Minibinder design against a Halobacillus bleomycin resistance protein

The binder covered a short stretch of the bleomycin resistance protein from Halobacillus: a β-strand of mostly charged and aromatic residues, and the loop that follows it. The 93-residue minibinder laid its own first strand alongside this one, pairing backbone to backbone. All structures described here were modelled, and every gain, loss or lack of effect was a computational estimate rather than a measurement.

Target sequence: MQKVIPTLKISNEEKSQTFYIEGLGFRVDWEHRFEPGYPVFMQISRGEDLLYLTAHEGDCQPGGLVHILVEDVDRFYETLPQEKLEVNPPYEMIEGIRMLSITDPDGNELRFMNMKK

Starting binder sequence: MSEVVKELVNKLKEYEEKAYAIYPIEDGELEELEEKGVEEVIKELEVDEDNAKRLLRNGAKYLVEVAVLEEDGEYEYTIFTLTEEELEEFKNL

Modelled complex:
Amino acid sequence: MQKVIPTLKISNEEKSQTFYIEGLGFRVDWEHRFEPGYPVFMQISRGEDLLYLTAHEGDCQPGGLVHILVEDVDRFYETLPQEKLEVNPPYEMIEGIRMLSITDPDGNELRFMNMKK
Amino acid sequence: MSEVVKELVNKLKEYEEKAYAIYPIEDGELEELEEKGVEEVIKELEVDEDNAKRLLRNGAKYLVEVAVLEEDGEYEYTIFTLTEEELEEFKNL
Repeated sequence: MQKVIPTLKISNEEKSQTFYIEGLGFRVDWEHRFEPGYPVFMQISRGEDLLYLTAHEGDCQPGGLVHILVEDVDRFYETLPQEKLEVNPPYEMIEGIRMLSITDPDGNELRFMNMKK
Repeated sequence: MSEVVKELVNKLKEYEEKAYAIYPIEDGELEELEEKGVEEVIKELEVDEDNAKRLLRNGAKYLVEVAVLEEDGEYEYTIFTLTEEELEEFKNL
């Protein structure tokens, strides 16, 4: 079980869901509001990796950064709708560590990198 | 408007302090629940009989949990079972 869950600020739910769900392959685990039309707080997941997305002004600021470990970054890249996401190919950050960086609609950066073999 | 959506909206309108959460039901979980009877669905999902019957009859795909603050300072939770169409109706109100 993941004991630390990164929280990222969002503003446009439709764009964020398109980016995370349709683009990166996350699924929505649940969404929470105090009333219809109020800011959402939601949990999304991809495999065992969990993230919170919040539209609430008091939770955090846009422009967060998270690193997500994947077994094979190049293979992950091939699964993405690359043109739709405007994502650059993976690059070698240091010997043996491949990285793919992508930015969401609110300026949050997700860095996918391989696990050391 | 479907009956469950009317109930859900009325519950949210009754209280000033409230919140709700939407939980999708996974396909495998729904299949397991459909093999069980009403009493097991009530127990496992903590829903009332009407919502359990609705799930088994219509194949609900979502749980909507409504939390309201009662006069005694305690939160009351009600869980509604909604189909995909009913959830869409609720979201478009």

The target strand ran through R27, V28, D29, W30, E31, H32 and R33, and the loop continued with F34, E35 and P36. In the starting design, binder residues K18 to Y23 lay along this surface, with binder L12 against target P36. Binder K18, E26 and K91 formed salt bridges with target E35, R27 and E31, respectively. Each variant was made from the best design so far, called the incumbent, and compared with it. All changes were in the binder.

Y20L was predicted to weaken binding greatly. Binder Y20, in the first strand, had shared backbone hydrogen bonding with target R33 and rested against R33, E35 and P36. With leucine, the binder could not be placed reliably on the target. Leucine is shorter and lacks a flat ring, so it probably could not cover the junction of strand and loop. The starting design remained the incumbent.

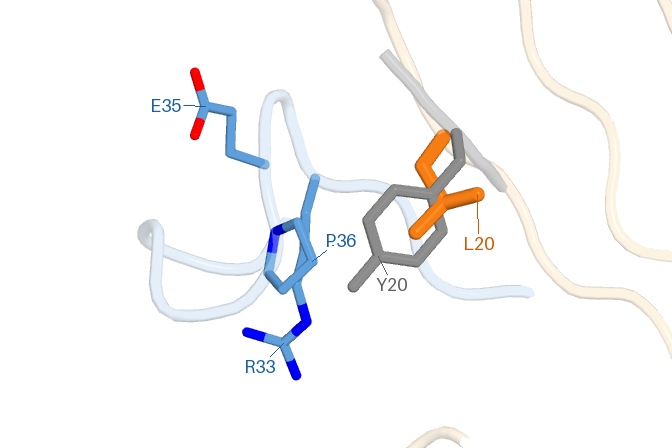
Y20L laid onto the earlier pose near target R33, E35 and P36, with the old side chain gray, the new one orange and target residues blue. Only one of the repeated predictions is pictured each time, with dashes for its possible hydrogen bonds; only those that persist from model to model count as bonds in the text.

With I22A, predicted affinity was much lower, and the change was dropped. Binder I22, two places along the strand, had paired with the backbone of target E31 and also leaned on that residue. The variant had no dependable binding arrangement. Alanine can make the same backbone hydrogen bonds, which suggested that isoleucine's bulk or its strong preference for β-strands mattered too.

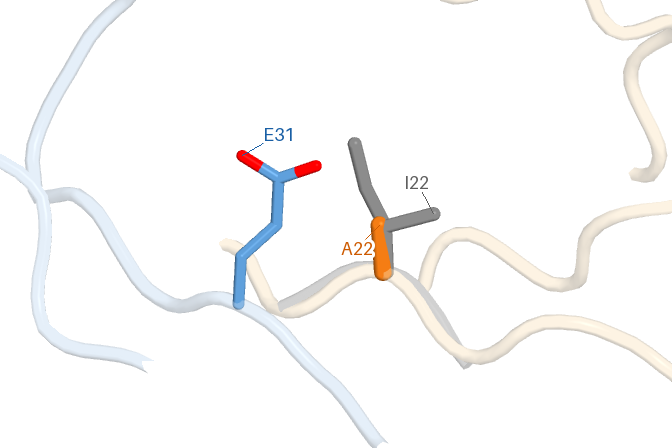
I22A beside target E31.

E26A left predicted binding essentially unchanged. Binder E26, in the loop after the strand, had formed a salt bridge with target R27, whereas alanine made no lasting contact with the target. Charge pairs at an interface rim often contribute little because water competes for both partners, and that may have applied here. The incumbent kept E26.

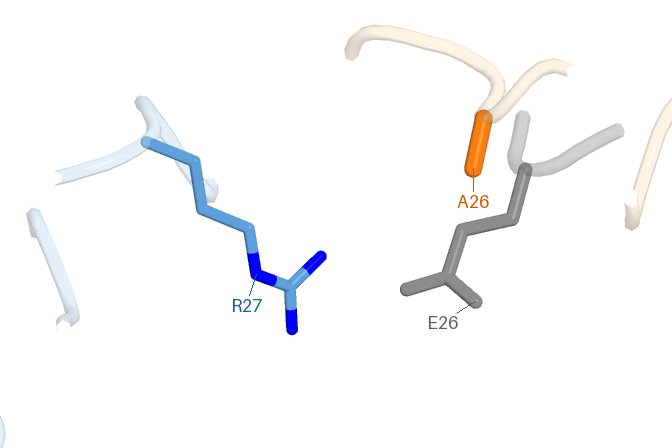
E26A beside target R27.

F90I was predicted to stabilize the complex. Binder F90, in the fifth helix, had only grazed target P36. Isoleucine settled against that proline, and the binder's last residue, L93, came into contact with it as well, while the salt bridge from binder K91 to target E31 was lost. The smaller side chain may have let the end of the chain close around the nonpolar proline ring, outweighing the lost charge pair. This variant became the incumbent.

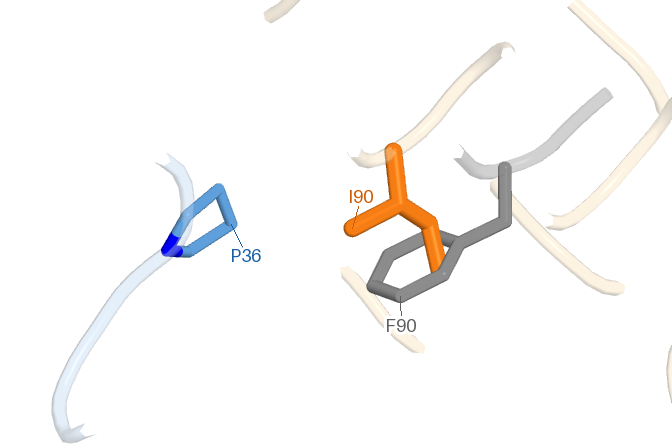
F90I beside target P36.

Predicted binding was sharply reduced by Y20M. Methionine preserved the strand's backbone pairing with target R33 and still touched R33 and P36, but it lost tyrosine's contact with E35. Together with the leucine result, this suggested that a nonpolar chain was a poor substitute for the broad ring and polar tip of tyrosine. Y20 stayed.

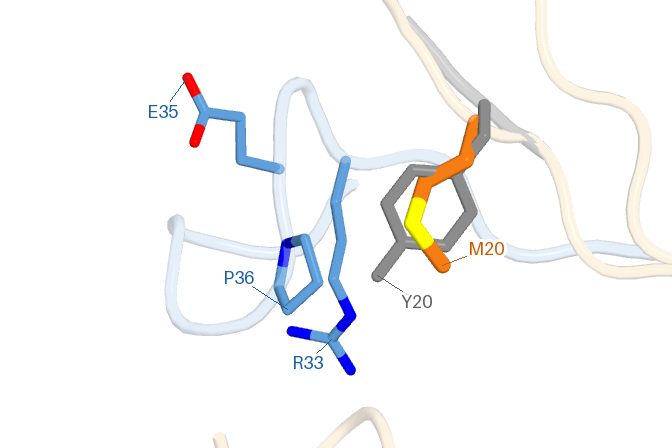
Y20M among target R33, E35 and P36.

A19S was predicted to strengthen binding. Binder A19, in the strand, had sat against target H32 and F34. Serine kept both contacts and added a hydrogen bond to H32, and binder A21 regained a contact with H32 that it had made in the starting design. A hydroxyl appeared to suit this spot by giving the histidine a polar partner with little added volume. The incumbent now carried A19S/F90I.

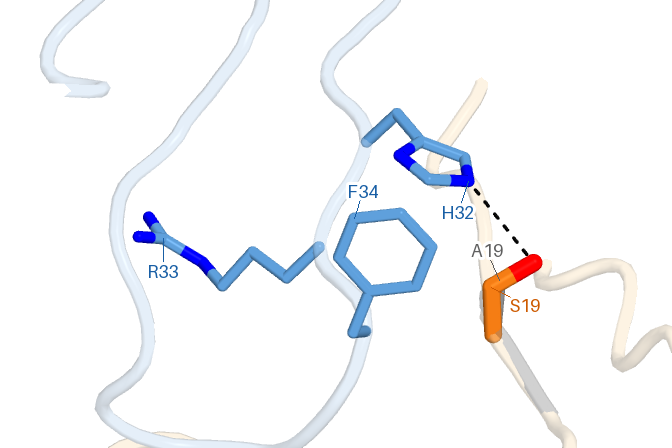
A19S facing target H32, R33 and F34.

I22P was predicted to be very harmful. In place of isoleucine's backbone pairing and contact with target E31, the variant offered no trustworthy model of the complex. Proline has no amide hydrogen to donate and fits poorly within a β-strand, so it probably disrupted the pairing itself. As with alanine, isoleucine's side-chain contact may also have been missed. I22 was retained.

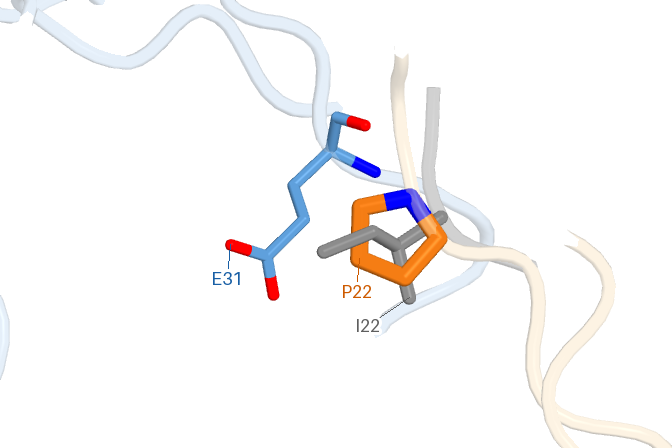
I22P laid onto the earlier pose beside target E31.

For S19L, predicted affinity fell far below the incumbent's. Serine had hydrogen-bonded to target H32 while fitting against H32 and F34, but the leucine variant could not be positioned with any certainty. Removing the hydroxyl seemed an insufficient explanation, since alanine had been tolerated. More likely, the branched side chain was too large for the space by the two rings. The change was discarded.

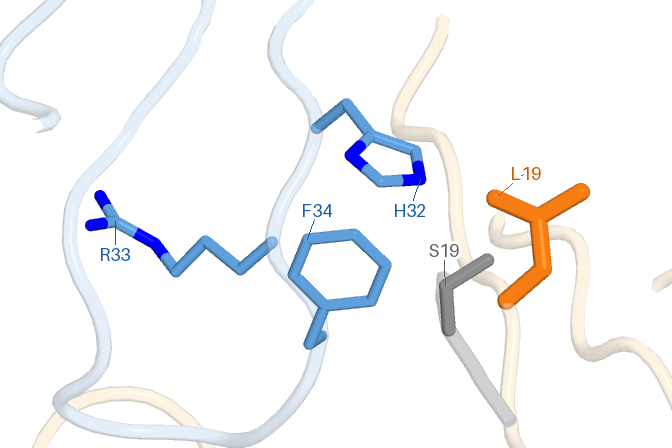
S19L laid onto the earlier pose near target H32, R33 and F34.

S19M was predicted to destabilize the complex considerably. Methionine still touched target H32 and F34, but the hydrogen bond disappeared, as did the contact between binder A21 and H32. A flexible side chain could apparently be accommodated, though perhaps only by nudging the neighboring strand away. The residues tried here fitted a preference for small size, and S19 stayed.

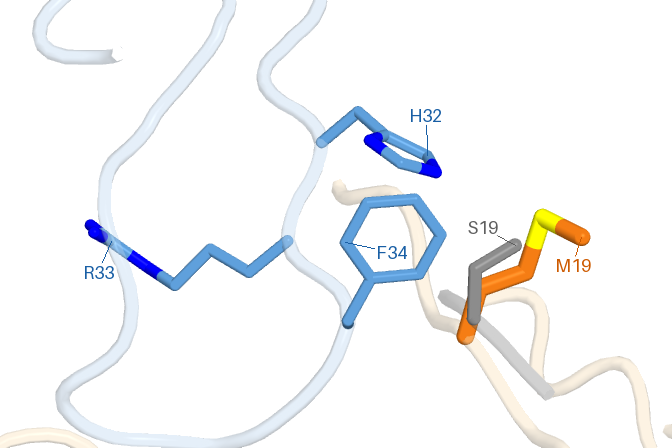
S19M facing target H32, R33 and F34.

With P24Y, predicted binding was improved. Binder P24, at the end of the strand, had only brushed target V28, D29 and W30. Tyrosine lay against all of these and E31, paired with the backbone of D29, and hydrogen-bonded to E31. It also made a hydrogen bond to R27 that involved backbone atoms. Replacing proline freed an amide for strand pairing, and the ring and hydroxyl plausibly added surface coverage and a polar anchor. A19S/P24Y/F90I became the incumbent.

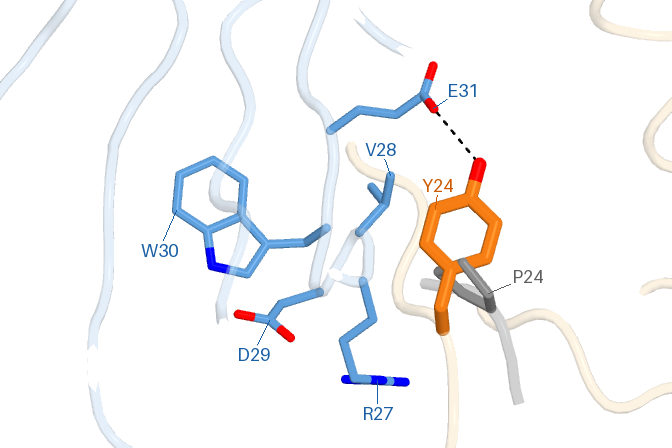
P24Y along target R27, V28, D29, W30 and E31.

I25Q was predicted to weaken binding severely. Binder I25, the first loop residue after the strand, had made only a glancing contact with target R27. Glutamine made no persistent target contact, and the binder adopted a different pose. So faint an original contact did not explain the loss, although isoleucine may have helped to hold the binder's own structure. The change was not kept.

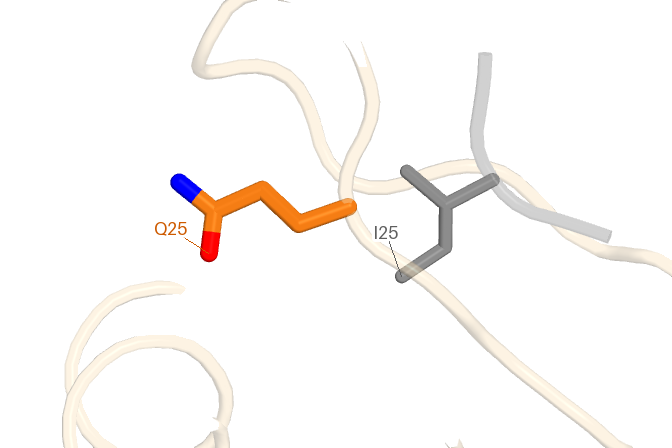
I25Q with the old binder laid onto the new pose, where no target residue was close enough to be drawn.

Y23W was predicted to be harmless, with no clear benefit. Binder Y23, in the strand, had rested on target W30, and tryptophan did the same. Either aromatic side chain seemed adequate against the target's indole ring, and the larger one found no new partner. The incumbent kept Y23.

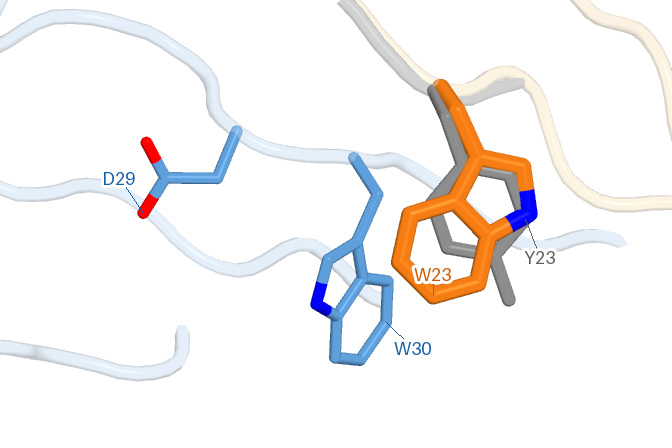
Y23W near target D29 and W30.

Predicted affinity was far lower with Y24A. Tyrosine's contacts from target R27 to E31, hydrogen bonds included, gave way to a marginal touch on D29. Alanine has a backbone amide but did not sustain the pairing with D29. The earlier gain therefore seemed to depend on the tyrosine side chain, beyond the mere removal of proline. Y24 was retained.

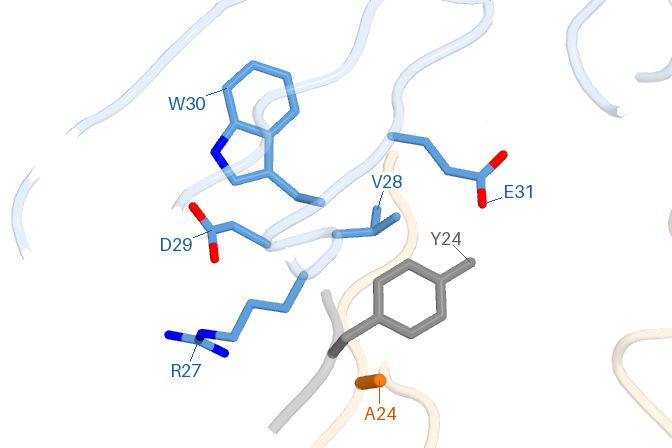
Y24A along target R27, V28, D29, W30 and E31.

K18F was predicted to be strongly harmful. Binder K18, near the start of the strand, had lain against target E35 and formed a salt bridge with it. The phenylalanine variant yielded no credible placement on the target. It removed the complementary charge and put a bulky nonpolar ring where an acidic side chain had been paired, and either could have contributed. The incumbent stood.

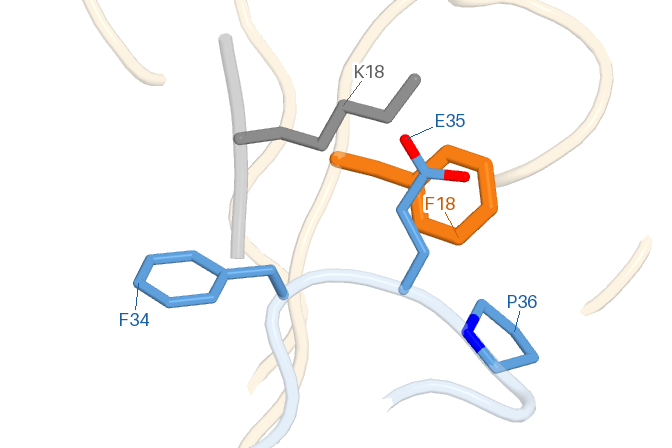
K18F near target F34, E35 and P36.

Y24R greatly reduced predicted binding. Arginine held no stable contact with the target, the network from R27 to E31 at this position was gone, and the binder shifted to another pose. Target D29 and E31 might have seemed natural partners for a positive charge, but R27 was also nearby. As with alanine, the result suggested that the site favored tyrosine's shape and hydroxyl, and Y24 stayed.

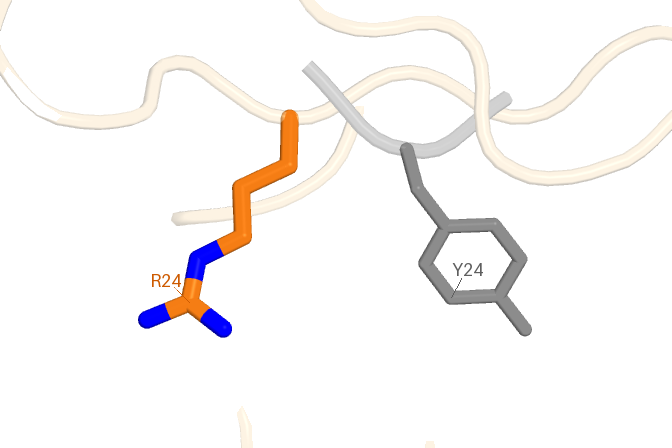
Y24R with the old binder laid onto the new pose, leaving no target residue near enough to draw.

K18G was predicted to weaken binding, though less drastically than phenylalanine had. Glycine lost the salt bridge and side-chain contact with target E35 and only skimmed F34. Both substitutions were consistent with a useful charge pair here, with the ring perhaps adding a further penalty. Glycine's flexibility may also have loosened the strand. K18 was kept.

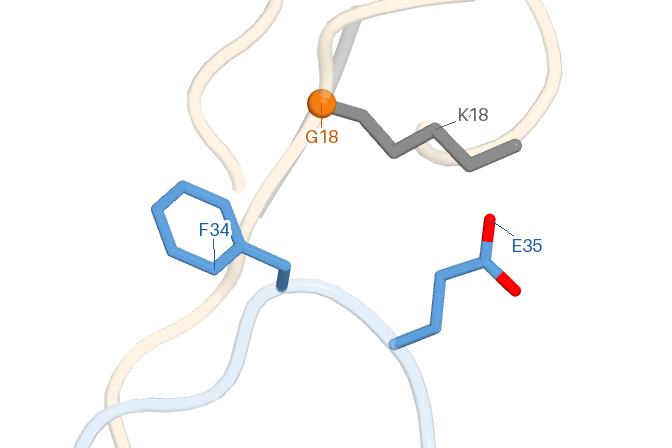
K18G near target F34 and E35.

The best design overall was A19S/P24Y/F90I, whose predicted affinity was much higher than the starting design's. Its interface was modelled with confidence. Binder L12 and L93 contacted target P36 in that model, although I90 was no longer among the clear contacts.

Final binder sequence: MSEVVKELVNKLKEYEEKSYAIYYIEDGELEELEEKGVEEVIKELEVDEDNAKRLLRNGAKYLVEVAVLEEDGEYEYTIFTLTEEELEEIKNL

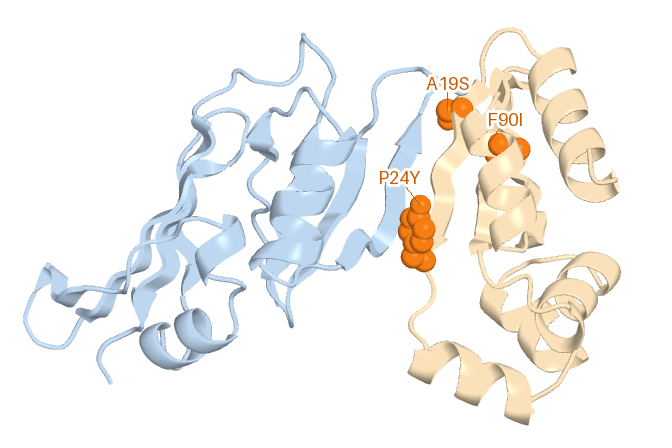
The whole final complex, with the target pale blue, the binder pale orange and side chains that differ from the start shown as orange spheres.

The predictions favored a binder strand whose positions 20, 22 and 24 paired with the backbones of target R33, E31 and D29, supported by tyrosine, isoleucine and tyrosine side chains. They also favored lysine at 18 opposite target E35, a small hydrogen-bonding residue at 19 beside H32 and F34, and nonpolar contact with P36, with isoleucine preferred to phenylalanine at 90. Either tyrosine or tryptophan served at 23 against target W30, and the salt bridge from position 26 appeared dispensable. They argued against proline in the paired strand, bulky residues at 19, nonaromatic replacements at 20 or 24, alanine at 22, loss of the lysine at 18, and glutamine in place of isoleucine at 25.